Q: The target is a DUF1416 domain-containing protein from Actinomycetota: MAKEDAPSISGTVIRDGQPAGSVYVRLVGPSGEFVAEEYTQDDGVFSFHVAAGTWMIEARAAGAETAKQAVEVSSGEKTITVELQPA

The starting binder is this nanobody, with each chain numbered sequentially: QVQLQESGGGLVQPGGSLRLSCAASGSGYNIFLMGWYRQAPGKQREQVATILSEGKTYYADSVKGRFTISRDNAKNTVYLQMNSLKPEDTAVYYCNALAYSRRRGSSYSWGQGTQVTVSS

Computed backbone of the complex, before any changes:
């Protein structure tokens, strides 16, 4: 059986219209607690296994302002795009 | 892996128009973005246009106002409408796509390219 019902957040980081590598992507919990962090490869892809609920994705890279994006997850894979802006 | 097939290239006079198509095939992936890059002989490959799954678009400065990227989500196909073509637009145009699935990971795929030649 596929695991499509298990909650997850996946996505890619975009900078200047292209996937961004070397980005620290942090998962932050509903109370502001640090949960996990990934470092993107050249495809900019990140993925977190999560419980249902509201989460914050924070992306940091050299030369860019920290991007923050709230994500609500009920079941299955939630996909997002995180855009970086110049600092 | 996601497979990409470009079409629509050709020879056109300056000021003319072409429409490129890129069909994505492959099952089990969520596509995050699709886009067009180009490479002229002796030059580095450069971004032309990108469209995200939610519809947001990005363009290189050299093509803004002349090129339009669009997407048919039902067919996983992107188009590049190229108007007011100039000799400096001559290049091989490559489609690419970034996709992800939990089971198979990421797929950052490129097509084989289609030649666009703008010449009087």

A: Every structure and binding effect described here is a computational prediction, not a measurement.

Q: Do p.Ser106Gly and p.Tyr108Phe, in the binder's CDR3, leave affinity intact?

A: No, predicted affinity drops sharply. In the parent, Ser106 hydrogen-bonds to target Asp43 and touches Val45, while Tyr108 rests on target Pro19. Both substitutions remove a hydroxyl, and glycine may loosen the loop. No reliable pose emerges, so the starting design remains the parent.

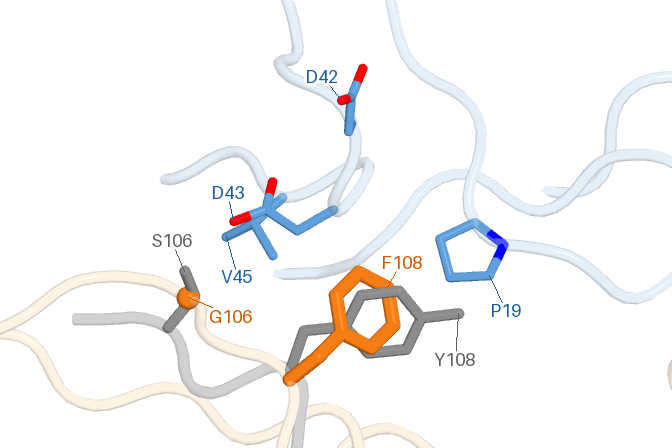
p.Ser106Gly and p.Tyr108Phe near target Pro19, Asp43 and Val45, with old side chains gray, new ones orange and target residues blue. Only one of the repeated predictions is pictured each time, with dashes for its possible hydrogen bonds; only those that persist from model to model count as bonds in the text.

Q: Do p.Tyr29Phe in CDR1 and p.Tyr100Trp in CDR3 improve complementarity with the target?

A: Yes, predicted binding improves. Tyr100 packs against target Ser10, Val45 and Glu77 and hydrogen-bonds to Ser47. Tryptophan covers all of these and bonds to Glu77 instead, while binder Phe32 gains contact with Val45. The broader ring plausibly suits this strand surface, though Phe29, which like Tyr29 makes no lasting contact, may contribute. This design becomes the parent.

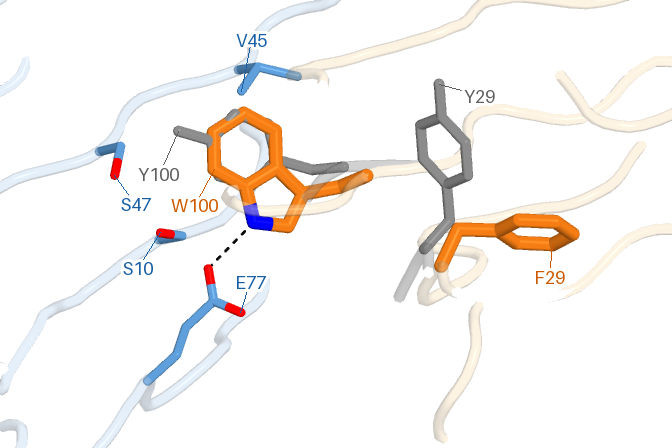
p.Tyr100Trp and p.Tyr29Phe with target Ser10, Val45, Ser47 and Glu77.

Q: How do p.Trp100Leu and p.Arg102Pro, both in CDR3, rate?

A: Very harmful, most likely: the complex cannot be modelled with confidence. Leucine lacks tryptophan's broad face and its donor for target Glu77. Arg102 hydrogen-bonds to target Ser8 and the backbone of Glu4 and Ala6, which proline cannot reproduce. Either loss could matter, and neither substitution is kept.

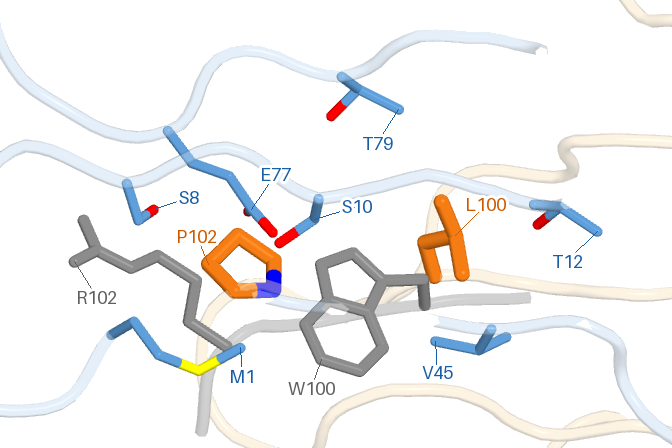
p.Trp100Leu and p.Arg102Pro near target Ser8, Ser10, Val45 and Glu77.

Q: Does affinity survive p.Arg103Asn, p.Ser106Leu and p.Tyr108Phe in CDR3?

A: No, it is predicted to fall steeply, with no dependable pose. Asparagine lacks the charge behind Arg103's salt bridge to target Glu4, leucine cannot make Ser106's hydrogen bond to target Asp43, and the ring over target Pro19 loses its hydroxyl. These effects cannot be separated. The parent stays.

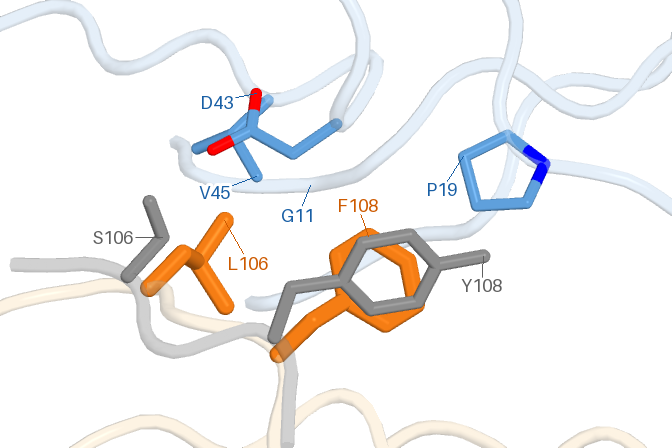
p.Ser106Leu and p.Tyr108Phe, overlaid on the parent's pose, near target Pro19, Asp43 and Val45.

Q: Is the fit better with p.Ser53Ala in CDR2 and p.Arg104Tyr in CDR3?

A: No, predicted binding is essentially unchanged. Neither position touches the target consistently before or after, which may explain the tolerance. The parent is retained.

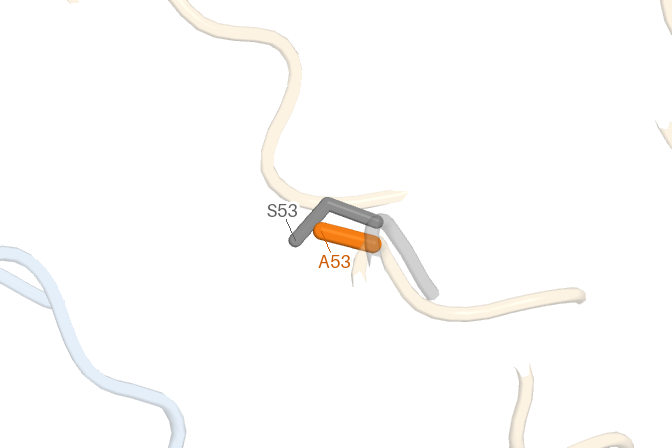
p.Ser53Ala, with no target residue near enough to draw.

Q: How would you rate p.Leu33Ile in CDR1 together with p.Arg104Tyr?

A: Strongly harmful, by prediction. Leu33 lies against target Pro19, and Arg104 has no steady partner. Isoleucine stays hydrophobic but branches closer to the backbone. The design yields no trustworthy pose, and the contacts do not explain so large an effect. It is set aside.

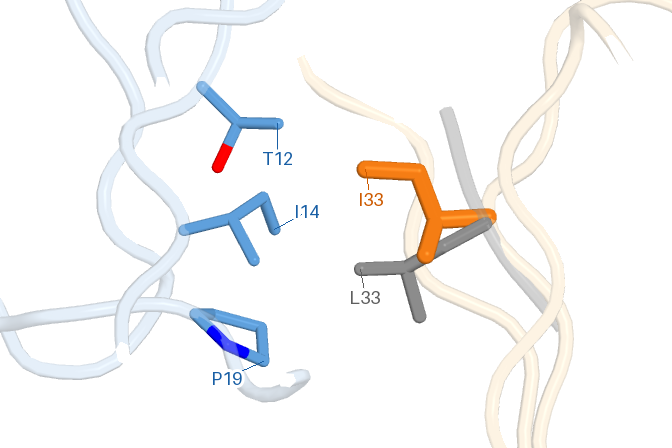
p.Leu33Ile, overlaid on the parent's pose, near target Thr12, Ile14 and Pro19.

Q: Do p.Ser53Asn in CDR2 and p.Ser107His in CDR3 preserve affinity?

A: No, computed affinity drops. Neither position engages the target in either design, and binder Glu54 even gains a hydrogen bond to target Thr81, so the contacts offer no explanation. Both serines remain in the parent.

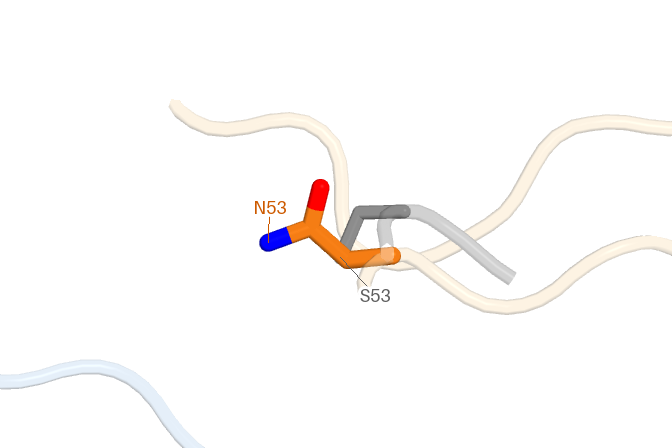
p.Ser53Asn, with no target residue in close range.

Q: Do p.Asn30Ile, p.Ser53Ala and p.Ser107Asp, spread over the three CDRs, improve complementarity?

A: Yes, modelled binding improves. Asn30 only grazes target Glu77 and Thr79, whereas isoleucine settles against Thr79, whose methyl group offers a nonpolar surface. Positions 53 and 107 still make no lasting contact. Ile30 is the likeliest contributor, though it is not isolated. All three substitutions enter the parent.

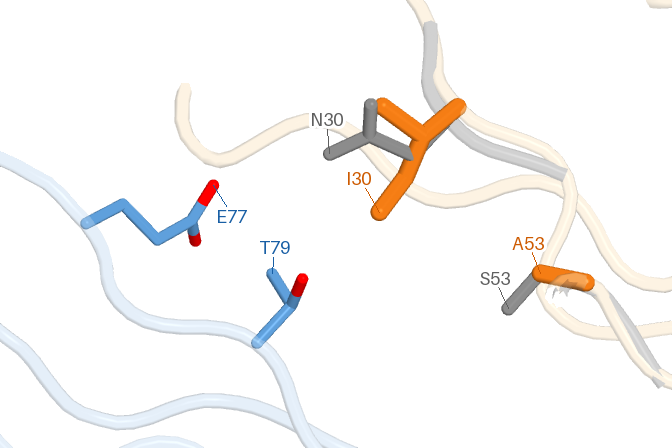
p.Asn30Ile and p.Ser53Ala with target Glu77 and Thr79.

Q: What is the verdict on p.Leu33Ile with p.Trp100Thr?

A: Most likely very damaging, with no convincing pose. Threonine is probably too short to replace tryptophan across target Ser10, Val45 and Ser47 or to reach Glu77. The reshaped side chain beside target Pro19 cannot be judged separately. The parent stands.

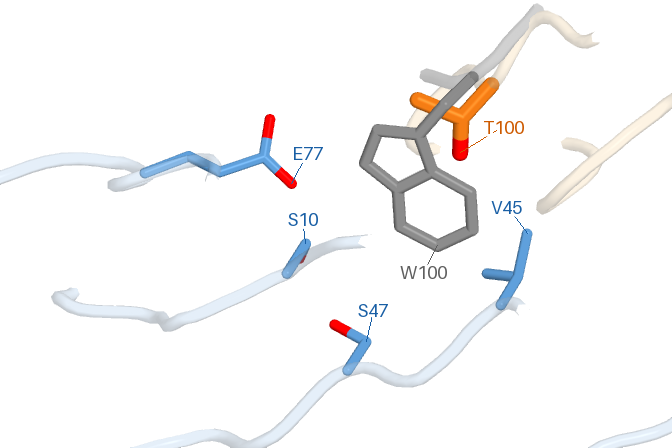
p.Trp100Thr, overlaid on the parent's pose, near target Ser10, Val45, Ser47 and Glu77.

Q: Is affinity intact after p.Ile30Gly, p.Tyr58Phe and p.Arg102Phe?

A: No, a large loss is predicted, and the binder's placement becomes uncertain. Glycine has no side chain to lay on target Thr79. In CDR2, phenylalanine lacks the hydroxyl that Tyr58 offers target Glu83. At 102, it cannot bond to target Ser8 or the backbone of Lys3 and Ala6. None is carried forward.

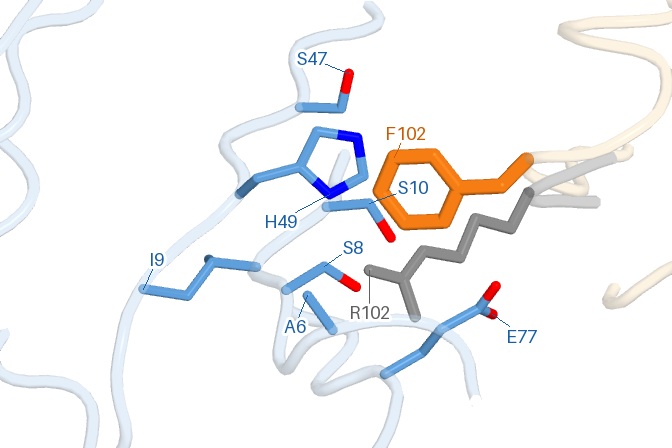
p.Arg102Phe near target Ala6, Ser8, His49 and Glu77.

Q: Do p.Thr50Ile in CDR2 and p.Ser106Ile in CDR3 make a better interface?

A: No, predicted binding is far worse, without a credible pose. Thr50 hydrogen-bonds to the backbone of target Gly17, and Ser106 to target Asp43. Each substitution replaces a hydroxyl with hydrocarbon, probably leaving a polar partner unsatisfied. The parent keeps both hydroxyls.

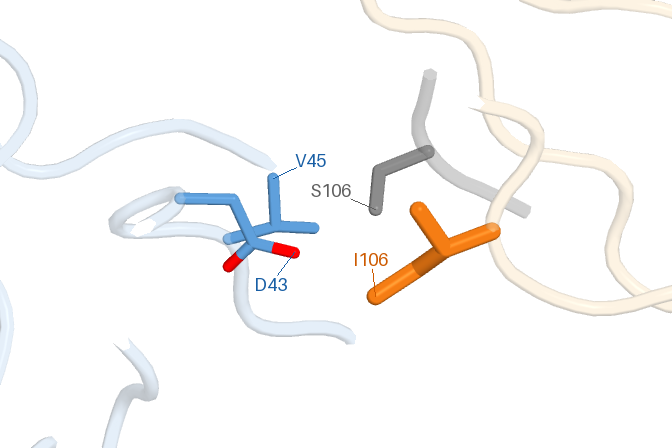
p.Ser106Ile beside target Asp43 and Val45.

Q: How do p.Arg102Tyr and p.Arg103Leu rate?

A: Severely harmful, most likely, and no pose is well supported. Arg103 has no steady contact in this parent, so suspicion falls more on 102. Tyrosine can hydrogen-bond, but lacks arginine's flexible, multi-donor reach toward target Ser8 and the nearby backbone. Removing positive charge near target Glu4 and Glu77 may also hurt. Both arginines stay.

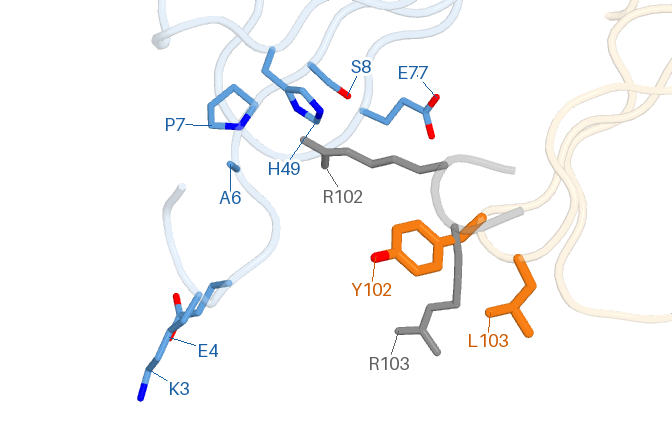
p.Arg102Tyr and p.Arg103Leu near target Glu4, Ala6, Ser8 and Glu77.

Q: Do p.Leu52Ser in CDR2 and p.Arg102Asn leave affinity intact?

A: No, expected affinity falls heavily, and the docking is unresolved. Leu52 makes a hydrophobic contact with target Ile14, for which serine is small and polar. Asparagine retains a donor but is probably too short for Arg102's bonds around target Ser8. The parent is unchanged.

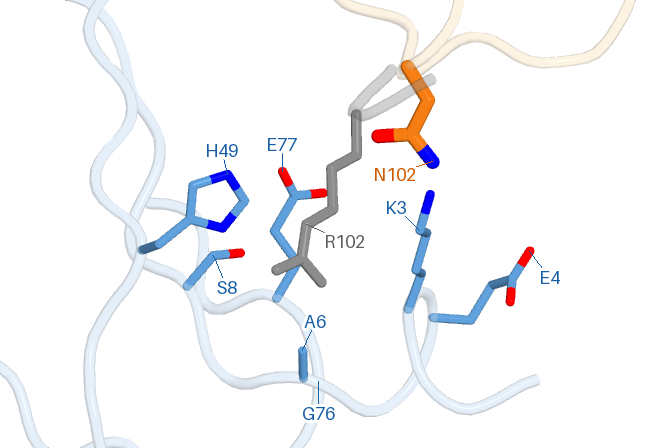
p.Arg102Asn, overlaid on the parent's pose, near target Ala6, Ser8 and Glu77.

Q: Does complementarity improve with p.Ile30Asn and p.Arg104Tyr?

A: No, predicted binding worsens. Asn30 gives up isoleucine's contact with target Thr79, and position 104 remains unengaged. Binder Arg102 loses its bond to target Ser8, and Lys56 takes over from Tyr58 in packing against target Glu83. Since Tyr104 appears earlier in a neutral design, this suggests that Ile30 matters. The parent is kept.

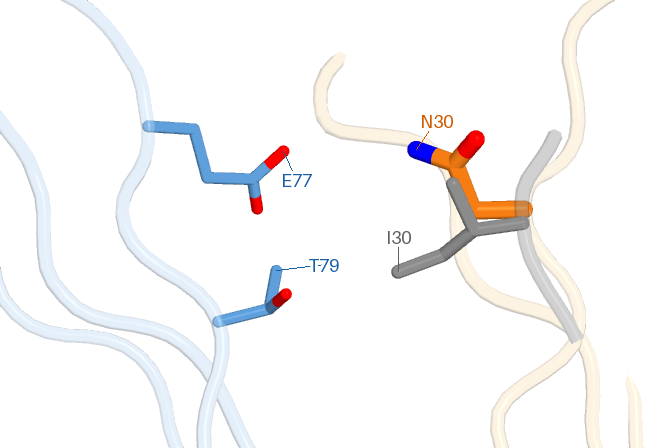
p.Ile30Asn near target Glu77 and Thr79.

Q: How would you rate p.Leu33Ile with p.Tyr108Met?

A: Beneficial, most likely. Both positions keep their contact with target Pro19, while Ile33 adds target Ile14 and Met108 adds target Asp43. Binder Thr50 loses its packing against target Gly17. Branched isoleucine and flexible methionine may fit around the proline better together. Ile33 also appears in much poorer designs, so its effect may depend on its companions. This design is the new parent.

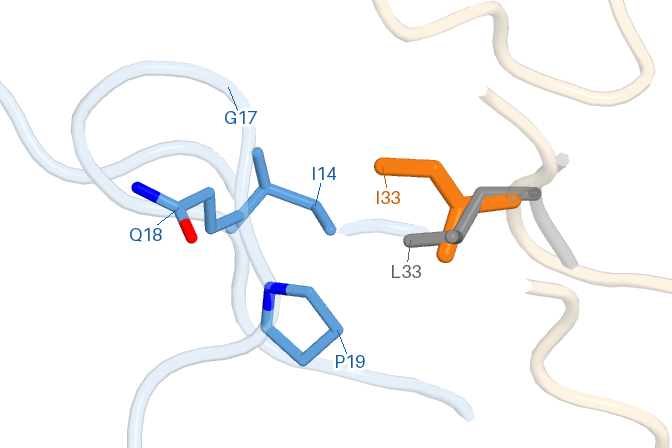
p.Leu33Ile with target Ile14, Gly17, Gln18 and Pro19.

Q: Does affinity hold with p.Tyr58Arg in CDR2 and p.Leu98Val in CDR3?

A: No, predicted affinity drops greatly. Arg58 retains only target Gly17, losing tyrosine's packing on Ile14 and Glu83 and its hydrogen bond to Glu83, despite the complementary charge. The shorter Val98 keeps target Pro19 and Asp43 but misses Thr12 and Val45. Binder Ile33 also leaves Ile14. Added packing by binder Phe32 and Thr50 apparently cannot compensate, and the parent stays.

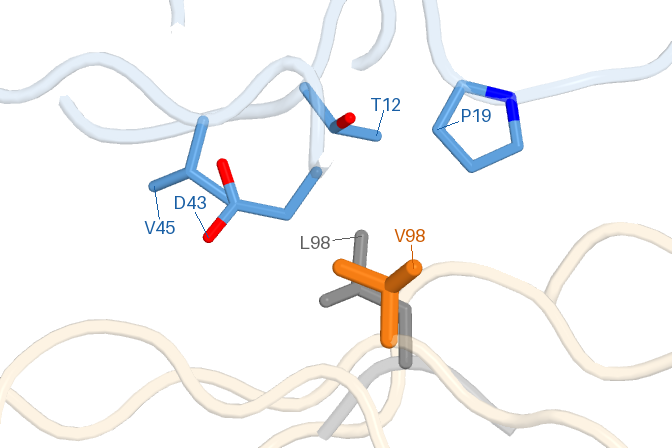
p.Leu98Val among target Thr12, Pro19, Asp43 and Val45.

Q: Do p.Ile30Asn and p.Arg102Pro improve the fit?

A: No, modelled binding is much worse, with no reliable arrangement. Asparagine gives up the nonpolar side chain facing target Thr79. Proline cannot donate Arg102's bonds to target Ala6 and Ser8, and may distort CDR3. Neither is adopted.

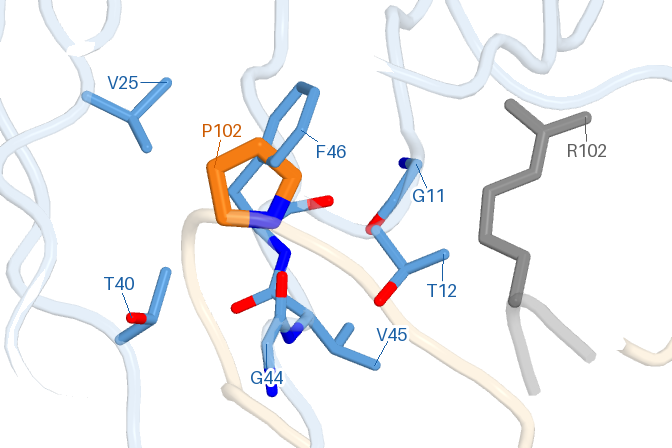
p.Arg102Pro, overlaid on the parent's pose, with target Thr12, Val25, Val45 and Phe46.

Q: How do p.Phe32Trp in CDR1 and p.Leu52Asn in CDR2 rate?

A: Very harmful, most likely; the binder cannot be placed confidently. Phe32 lies over target Gly11, Thr12 and Thr79, where tryptophan may be too bulky. Asparagine puts a polar amide where Leu52 meets hydrophobic target Ile14. Either could be responsible, and the parent remains.

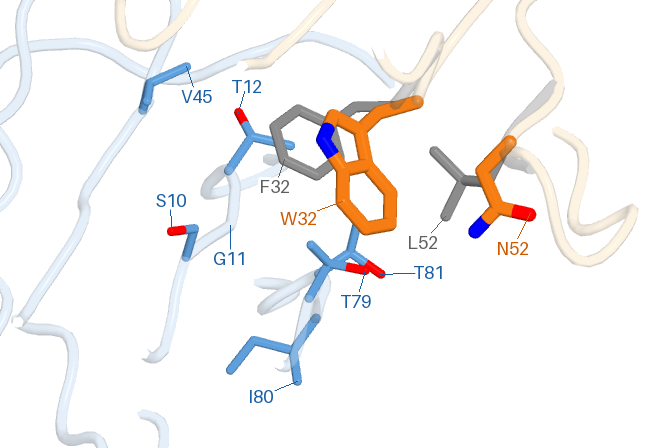
p.Phe32Trp and p.Leu52Asn, overlaid on the parent's pose, near target Gly11, Thr12 and Thr79.

Q: Do p.Leu52His and p.Ser106His leave affinity intact?

A: No, a steep drop is predicted, and the pose is indeterminate. Histidine is a more polar partner than leucine for target Ile14. At 106 it could hydrogen-bond, but may crowd the spot serine occupies beside target Asp43 and Val45. Both substitutions are dropped.

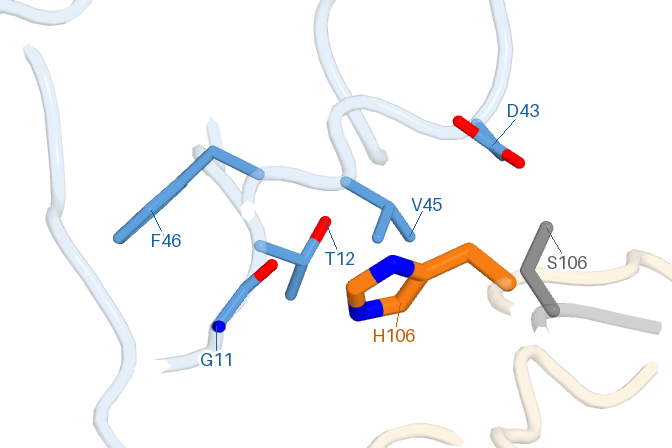
p.Ser106His, overlaid on the parent's pose, near target Asp43 and Val45.

Q: Which design is best overall?

A: The one carrying p.Tyr29Phe, p.Asn30Ile, p.Leu33Ile, p.Ser53Ala, p.Tyr100Trp, p.Ser107Asp and p.Tyr108Met. It is predicted to bind far better than the starting design, with a confidently modelled interface.

Its sequence is: QVQLQESGGGLVQPGGSLRLSCAASGSGFIIFIMGWYRQAPGKQREQVATILAEGKTYYADSVKGRFTISRDNAKNTVYLQMNSLKPEDTAVYYCNALAWSRRRGSDMSWGQGTQVTVSS

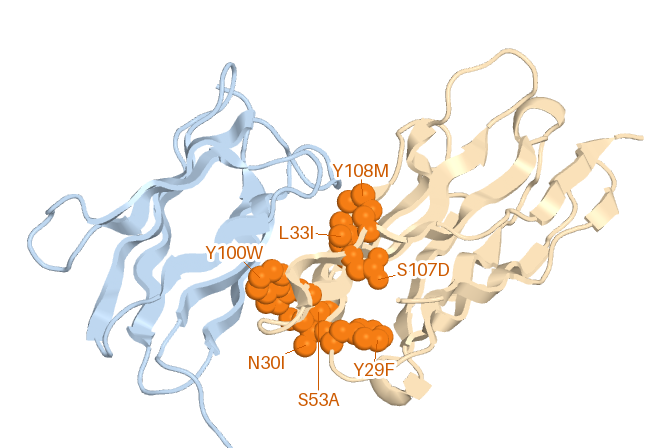
The final complex, with the target pale blue, the binder pale orange and side chains that differ from the start as orange spheres.

Q: What does this target want from a binder?

A: The predictions favor nonpolar cover across its strands and the Pro19 loop. That means a broad aromatic, Trp100, over target Ser10, Val45 and Ser47, and Phe32 over target Gly11 and Thr12. Aliphatic side chains supply the rest: Ile30 on target Thr79, Leu52 and Ile33 on target Ile14, and Ile33, Leu98 and Met108 around target Pro19.

They also favor precisely placed polar partners: a long, charged Arg102 for target Ala6 and Ser8, a small hydroxyl at 106 for target Asp43, and Tyr58 with Lys56 for target Glu83. Binder Thr50 and framework Gln47 bond to the target's Gly17 backbone, and framework Tyr37 to its Gln18.

Designs fare poorly when they shrink 98 or 100, make 52 polar, or replace Arg102, Ser106 or Tyr58, so these are the changes to avoid. Because substitutions always come in groups, each single-position preference remains an inference.